Scientist: The surface this binder covers is a patch of helix with neighboring strands and loops, on a DNA-binding MarR family transcriptional regulator from an unclassified Sphingobium.

The target sequence is: MPQLTRTRLEMCHRLIACRKIVGDRLGYGMCPSPILDMLLELFVTTHERRPVYSWSLCMFAHVPISTALRKMETMEQEGMVIREKTGRDRRRIQVCLTPEGRAAVEGLLDRLAQIYAGEPLSASVPPGPRHLPASGALSSQD

The starting minibinder, 86 residues long, is: GEAEAEKILRKAYADDPEIVELAIKALKSAKKIIKKSPKYGDILDDAYDEFFELVEEIINDEEDKIRAEKFFRNFAKEVKKIEKSQ

A model of the two together, with the target as the first chain:
Amino acid sequence: MPQLTRTRLEMCHRLIACRKIVGDRLGYGMCPSPILDMLLELFVTTHERRPVYSWSLCMFAHVPISTALRKMETMEQEGMVIREKTGRDRRRIQVCLTPEGRAAVEGLLDRLAQIYAGEPLSASVPPGPRHLPASGALSSQD
Amino acid sequence: GEAEAEKILRKAYADDPEIVELAIKALKSAKKIIKKSPKYGDILDDAYDEFFELVEEIINDEEDKIRAEKFFRNFAKEVKKIEKSQ
Repeated sequence: MPQLTRTRLEMCHRLIACRKIVGDRLGYGMCPSPILDMLLELFVTTHERRPVYSWSLCMFAHVPISTALRKMETMEQEGMVIREKTGRDRRRIQVCLTPEGRAAVEGLLDRLAQIYAGEPLSASVPPGPRHLPASGALSSQD
Repeated sequence: GEAEAEKILRKAYADDPEIVELAIKALKSAKKIIKKSPKYGDILDDAYDEFFELVEEIINDEEDKIRAEKFFRNFAKEVKKIEKSQ
């Protein structure tokens, strides 16, 4: 598995865990992000090569199922996912990321990974050379 | 069918009969809602098929029981919410 893919999956799992902490502490109804939550799960399952079906995906949205269904329709209209009937008698509804949806999630994960690595965020302060940290010994010698 | 699924579930979850009761009650409720609700019919039809697929998986691989239990508890919870909203 390429290192970039491993880094993206790690960030994805961390973000899912962060979303769960927020939902558990504040309530998912106060801080809903159903599209994000569903996209993150689709990203994980895509790399696990497991089909995700519409019922299970709705459970990852953390909102009432009627709301999750409406958001899934929005995701499809925006070109982020497709829904396909599959399985025996074609009654299962598989949900897949499109190439555009996957690229959007990858870009999101790459940017978040930079933030969690502690890199500077300011556009006016470039992530420059480490000329200053050596003088940081003046602040603490513990 | 439902009778066969119930036998399999009682064997697999002999130590936790509560999950079997929840799962079977929810399955029966979902079947009724599928017939009556255009809003929820398709999503519950998907869940109904997943229910039986998971029952088949625990016959063949008992390691799948933990994953299946999560599905059955979520299924029962959500079907109950839908039933109350009708």

How do they fit together?

Colleague: The target offers a hydrophobic area made of W55, M59, I65 and L69, beside the positively charged R91 and R92. The binder's third helix spans both areas, and its fourth helps cover the hydrophobic one. All structures and binding effects here are computed, with no experimental measurements behind them.

Scientist: Each round starts from the baseline, the best design so far. What does D49H do in the binder's third helix?

Colleague: Computed binding goes up, and H49 enters the baseline. The aspartate lies against the target's R91 and R92, forming a salt bridge with R91. Histidine instead rests against R91 and hydrogen-bonds to it, so a negative charge seems unnecessary here.

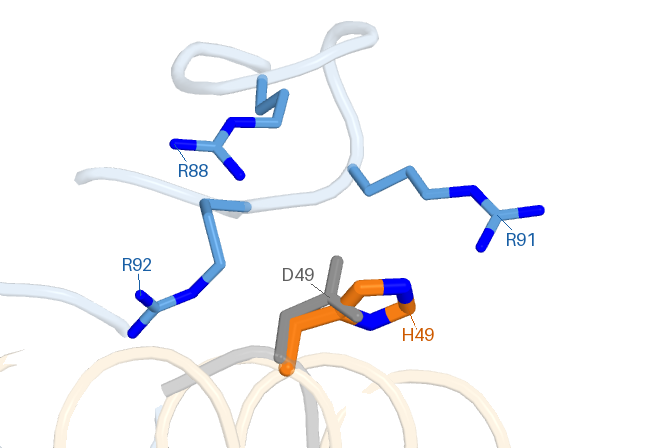
D49H beside target R88, R91 and R92, with the old side chain in gray, the new one in orange and target residues in blue. Each close-up shows one of several predicted models, with close polar atoms joined by dashes; the text goes by what most predictions agree on, which may be fewer bonds.

Scientist: And D45S, a helical turn earlier?

Colleague: It ranks higher and is kept. Both side chains only graze the target's R91, but the binder's D46 gains contact with target I93. A small, neutral residue may let its neighbor settle more closely.

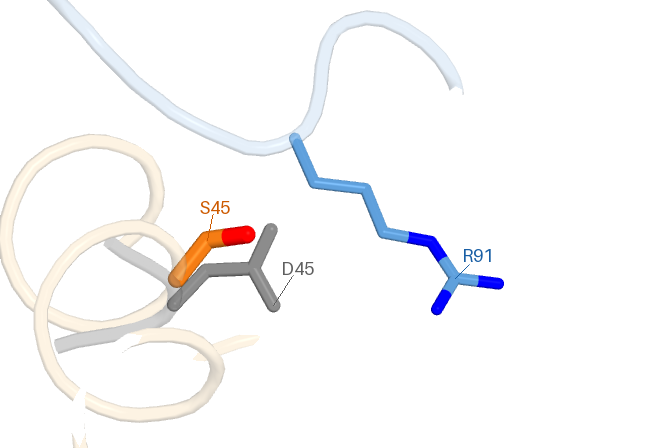
D45S beside target R91.

Scientist: What about R10K+D42E+H49R+E50R?

Colleague: Predicted binding is much weaker, so the baseline stands. Beforehand, binder R10 has no lasting target contact, while D42 touches target I93, H49 touches target R91, and E50 forms a salt bridge with target R92. The variant cannot be placed reliably. Arginines facing arginines plausibly repel, though no replacement is tested alone.

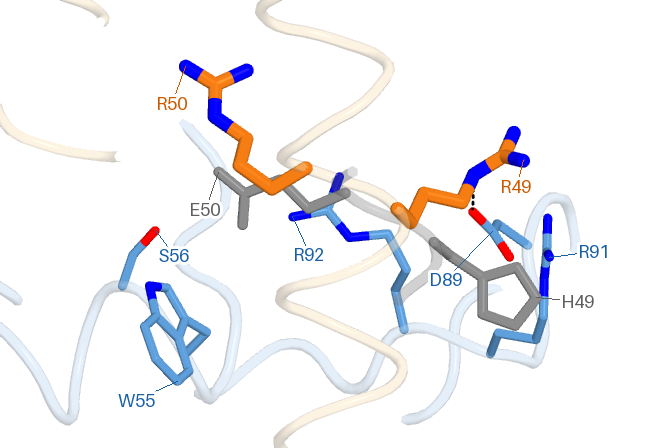
H49R+E50R with target W55, S56, D89, R91 and R92.

Scientist: How does L44R+D46T+N74F+F75I fare?

Colleague: The calculation strongly disfavors it and finds no dependable binding arrangement. In the baseline, binder F75 lies against target W55, which L44 and N74 just brush. Binder D46 hydrogen-bonds to the target's backbone at S54, W55 and I93 and pairs with the charge of its R92. Disturbing either area could account for the loss.

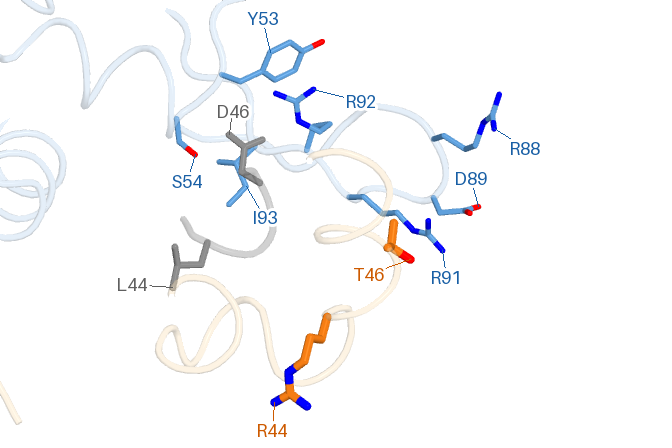
D46T+L44R laid onto the earlier design's pose, near target residues including S54, R91, R92 and I93.

Scientist: What happens with Y48D, in the third helix?

Colleague: Computed binding goes down sharply, and the binder's position becomes uncertain. Its Y48 has no consistent target contact, so the contacts don't explain this. The tyrosine might support the binder's own fold, and aspartate is generally a poor helix former.

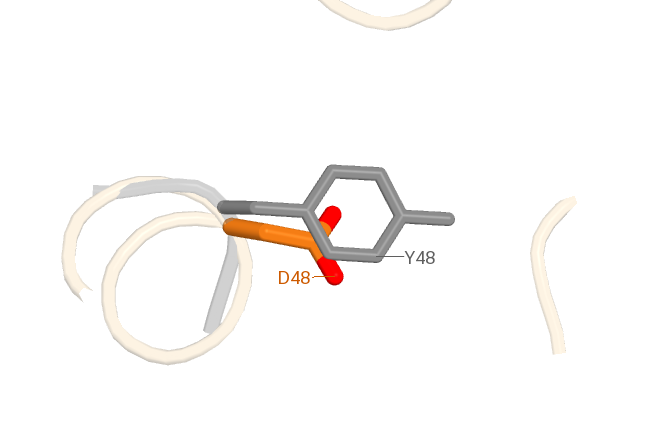
Y48D laid onto the earlier design's pose, with no target residue close enough to draw.

Scientist: And I43V, which removes one carbon?

Colleague: Predicted binding is about the same, and the baseline retains I43. Isoleucine touches the target's S54, W55, I65 and L69, and valine keeps all but I65. Elsewhere, binder Y40 picks up target I65 and binder L44 closes on target W55, while binder D46 loses its packing against target I93. These shifts may cancel out.

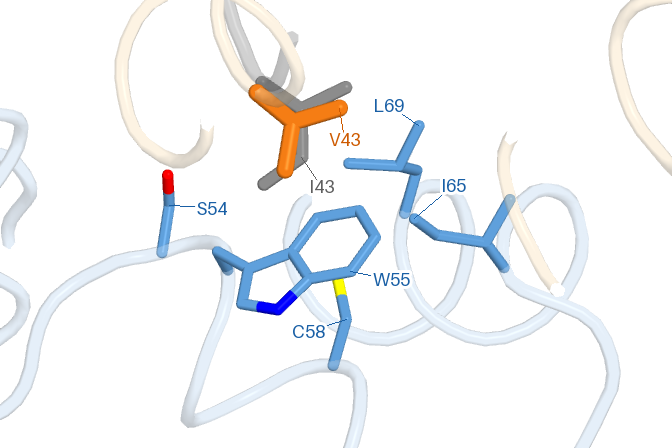
I43V among target S54, W55, C58, I65 and L69.

Scientist: What does E78D do in the fourth helix?

Colleague: It ranks far lower. Glutamate lies along the target's W55 and M59, whereas the aspartate variant has no trustworthy placement. Since the charge is unchanged, the longer side chain probably matters, for its reach or its better fit to a helix.

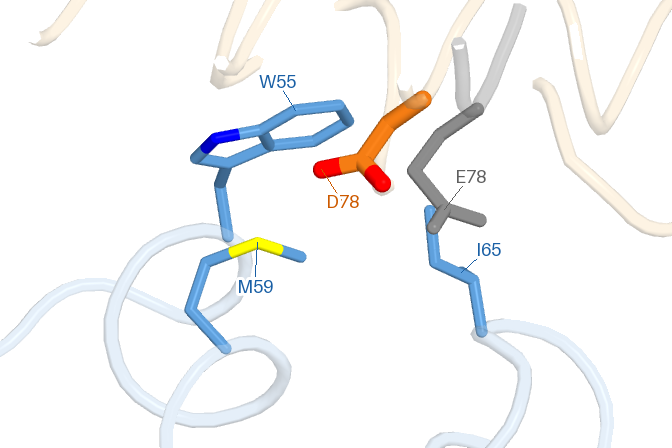
E78D near target W55, M59 and I65.

Scientist: How about S45K?

Colleague: Computed binding goes down, so serine stays. Lysine, like serine, only skims the target's R91. Binder Y40 gains target I65, but binder D46 no longer nestles against target I93. A long, positive side chain may be awkward so near an arginine.

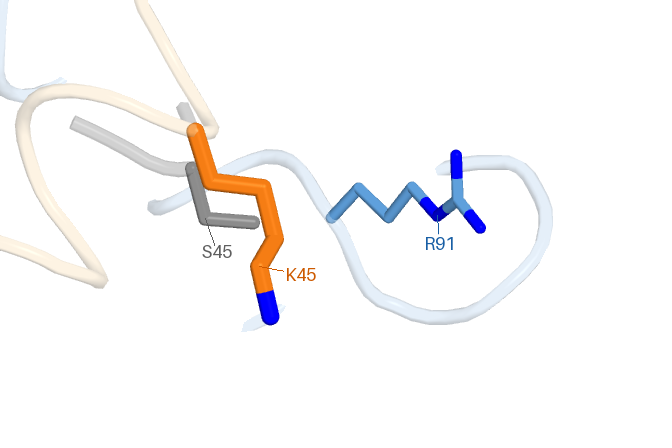
S45K beside target R91.

Scientist: And H49A?

Colleague: The calculation favors it, and A49 joins the baseline. Histidine leans on the target's R91, while alanine meets its R92. Binder D42 also gains a salt bridge to target K85, and the backbone of binder D46 hydrogen-bonds to that of target R91. A small residue that favors helices may allow a closer approach.

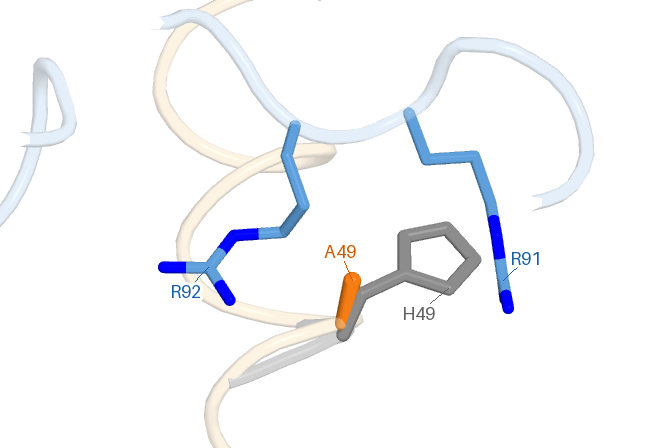
H49A beside target R91 and R92.

Scientist: What comes of Y40F+E50T+E53M+I82V?

Colleague: It ranks much lower, with no reliable complex predicted. In the baseline, binder Y40 and I82 touch target L69 and I65, respectively. Binder E50 and E53 form salt bridges with target R92, and E50 also hydrogen-bonds to target S56. Removing both acids is a likely cause, but the other replacements may contribute.

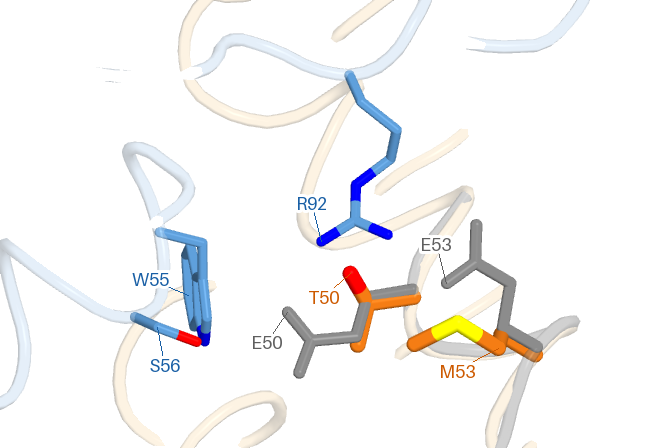
E50T+E53M laid onto the earlier design's pose, with target W55, S56 and R92.

Scientist: What about I43N?

Colleague: Predicted binding is far weaker. Isoleucine sits among the target's S54, W55, I65 and L69, and with asparagine the binder finds no clear position. Since valine is tolerated, the likely problem is burying a polar amide against a mostly hydrophobic surface.

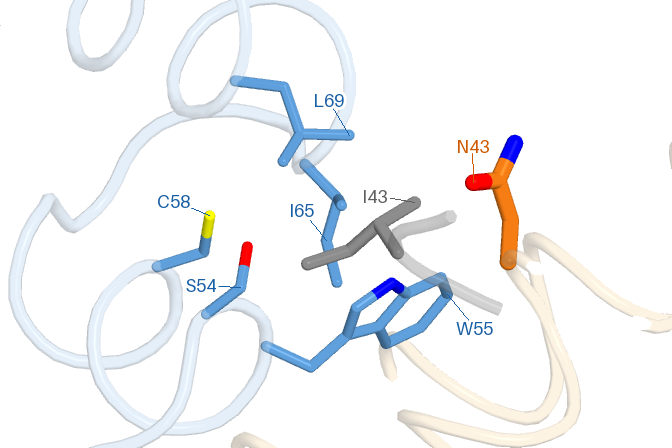
I43N among target S54, W55, C58, I65 and L69.

Scientist: How does D16N+I43V+E62P+E78Q turn out?

Colleague: Predicted binding is stronger, and all four pass into the baseline. Binder positions 16, in a loop, and 62, in the fourth helix, make no sustained target contact before or after. V43 again gives up target I65, while Q78 preserves glutamate's contacts with target W55 and M59. The contacts don't explain the gain, and no single replacement can be credited.

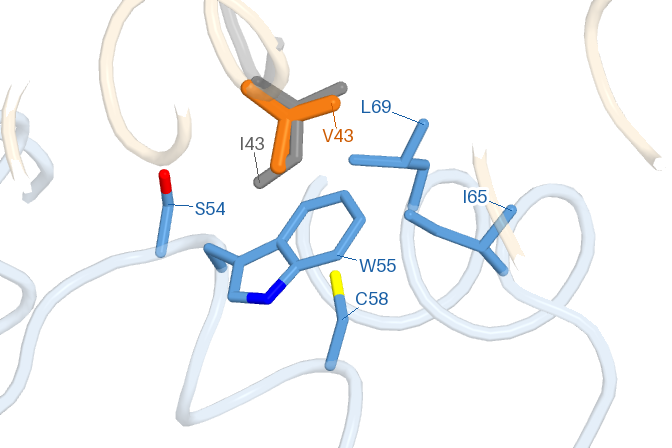
I43V with target S54, W55, C58, I65 and L69.

Scientist: And E50M, in the third helix?

Colleague: It is disfavored by the calculation. Glutamate's salt bridge to the target's R92 gives way to glancing contacts with its W55, S56 and R92. Binder E53 also loses packing against that arginine, and target I65 trades binder I82 for Y40 and Q78. Methionine apparently cannot make up for the lost charge pair.

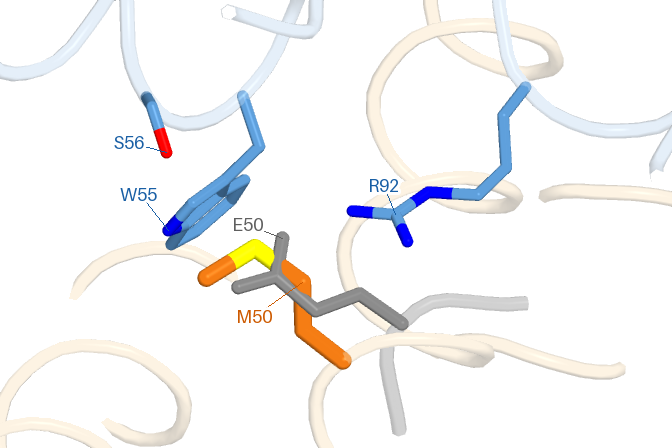
E50M near target W55, S56 and R92.

Scientist: What does S45I do?

Colleague: Computed binding goes down steeply. Isoleucine presses on the target's R91 more than serine does, and other contacts appear, including a hydrogen bond from binder E50 to target S56. However, E50 loses its salt bridge to target R92, and binder D46 loses its hydrogen bond to the backbone of target W55. Bulk here seems to displace more valuable interactions.

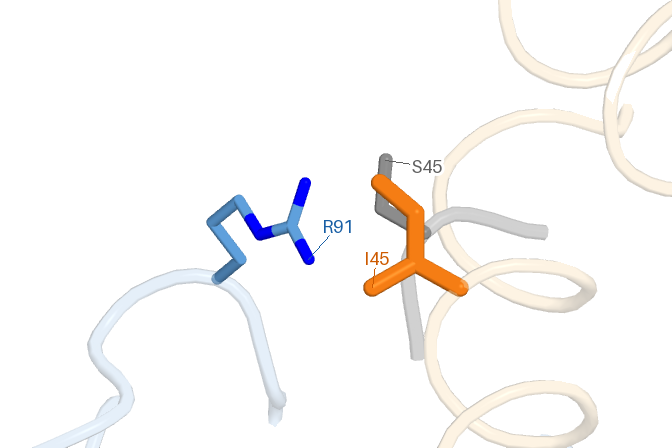
S45I beside target R91.

Scientist: How about F71L, in the fourth helix?

Colleague: That ranks lower. Phenylalanine makes slight contact with the target's W55, and leucine has no persistent contact, although binder Y40 and Q78 gain target I65. The ring may help enclose the tryptophan or brace the binder's helices.

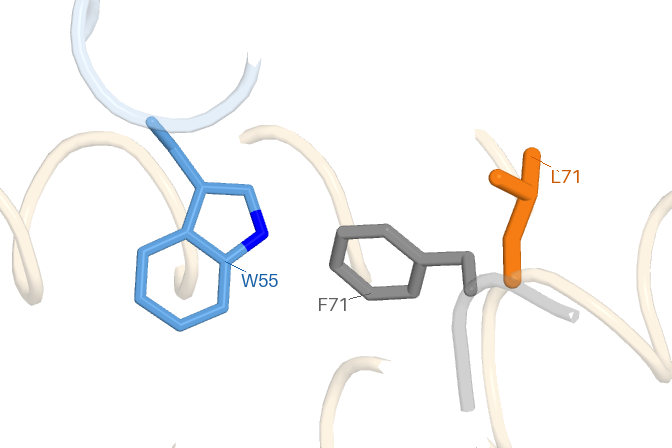
F71L near target W55.

Scientist: What happens with D42V+D46Y+A47G+E53W?

Colleague: Predicted binding becomes much weaker, and no convincing complex forms. The replacements alter binder D42 against target I93, A47 against target W55, and E53 against target R92, along with the hydrogen-bonding D46. Lost charges, added bulk and a helix-loosening glycine could each play a part.

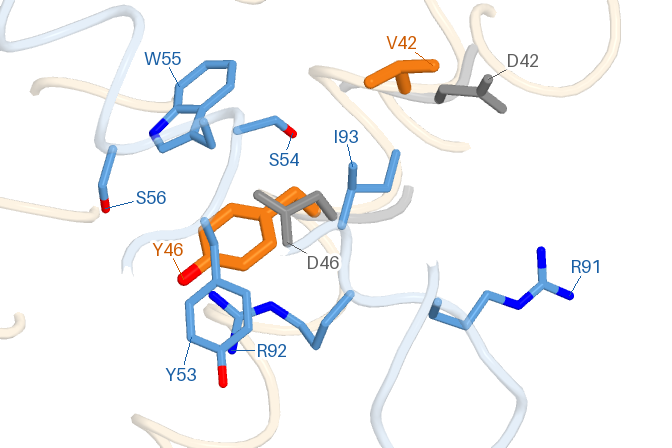
D46Y+D42V laid onto the earlier design's pose, near target residues including S54, W55, R92 and I93.

Scientist: And D46V alone?

Colleague: It is heavily disfavored by the calculation, leaving the binder without a definite placement. Aspartate hydrogen-bonds to the target's S54 side chain and nearby backbone and forms a salt bridge with its R92. Valine's side chain can do neither, which suggests that this polar network anchors the binder.

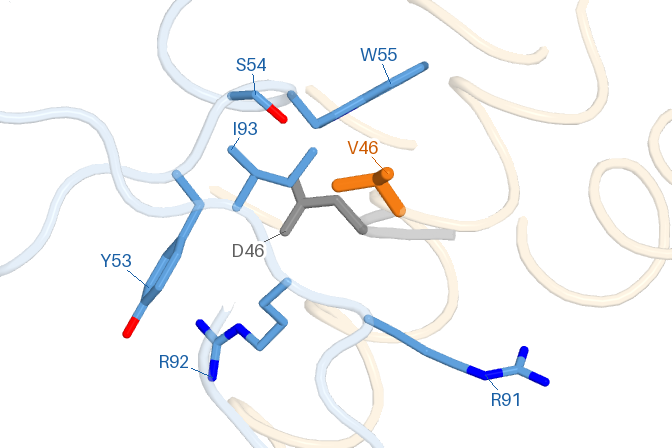
D46V among target Y53, S54, W55, R91, R92 and I93.

Scientist: What about E53R+F71H+Q78N+I82V?

Colleague: Computed binding goes far down, and the bound arrangement is unresolved. Binder E53, a salt-bridge partner of target R92, reverses its charge. Binder F71, Q78 and I82, which border the target's W55, M59 and I65, all shrink. Repulsion and poorer packing are both plausible, but this round cannot separate them.

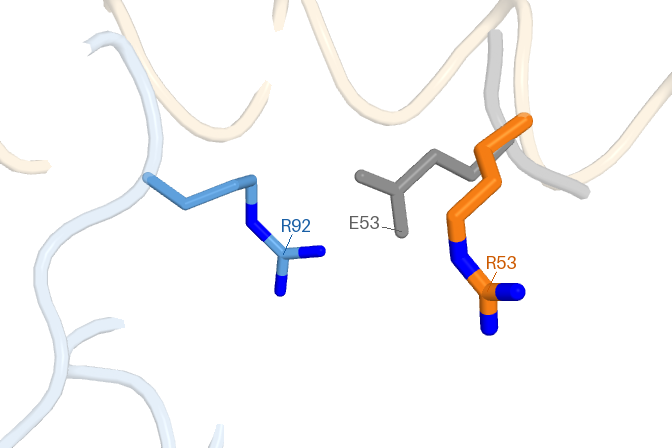
E53R laid onto the earlier design's pose, beside target R92.

Scientist: How does A49L fare?

Colleague: It ranks far lower than the baseline. Alanine now touches the target's R91 and R92, while leucine keeps only R92. Binder D46 loses hydrogen bonds to target W55 and R92, and binder E50 loses packing against that arginine. Histidine outranks aspartate here, so size alone is not the explanation, but leucine's branched, nonpolar bulk may unsettle its neighbors.

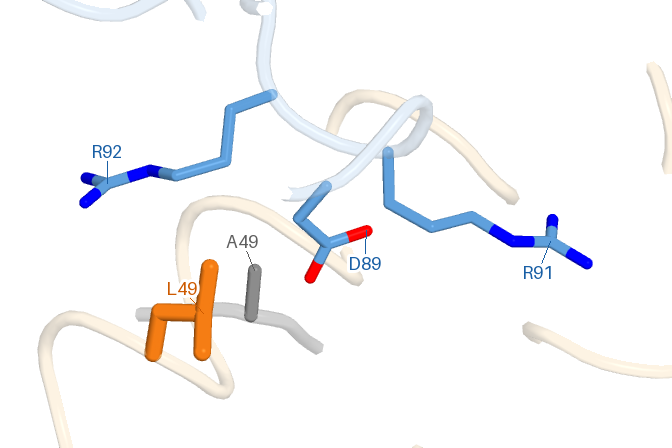
A49L near target D89, R91 and R92.

Scientist: Which design is best overall?

Colleague: The baseline from round twelve, whose predicted binding is far stronger than the start's, with a confidently modelled interface. It carries D16N+I43V+D45S+D49A+E62P+E78Q.

Its sequence is: GEAEAEKILRKAYADNPEIVELAIKALKSAKKIIKKSPKYGDVLSDAYAEFFELVEEIINDPEDKIRAEKFFRNFAKQVKKIEKSQ

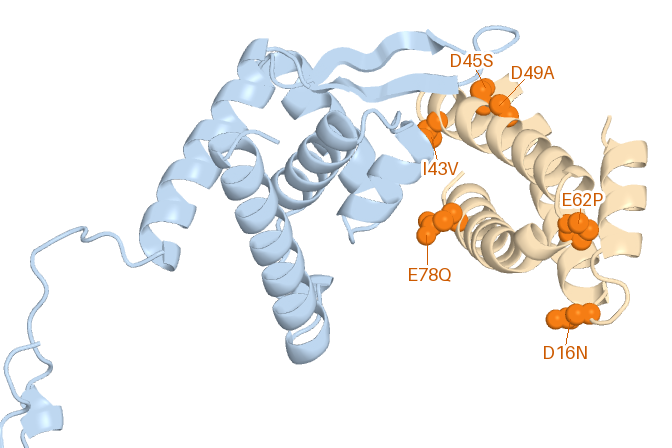
The final complex, with the target in pale blue, the binder in pale orange and side chains that differ from the start as orange spheres.

Scientist: So what does this target want from a binder?

Colleague: The predictions favor an acidic anchor beside a hydrophobic patch. Binder D46 supplies hydrogen bonds to the target's backbone and joins E50 and E53 around target R92. Nearby, small neutral residues do best, with serine at binder position 45 and alanine at 49.

Over the target's W55 and its neighbors, they favor isoleucine or valine at binder position 43, phenylalanine at 71, and the length of glutamate or glutamine at 78. Binder Y40, L44, A47, F75 and I82 complete that surface, though none is tested alone.

The calculations argue against removing the binder's acids at 46 or 50, putting a polar amide at 43, or shortening 78. They also disfavor lysine or isoleucine at 45, leucine at 49, and aspartate in place of Y48, even though that tyrosine makes no regular contact with the target.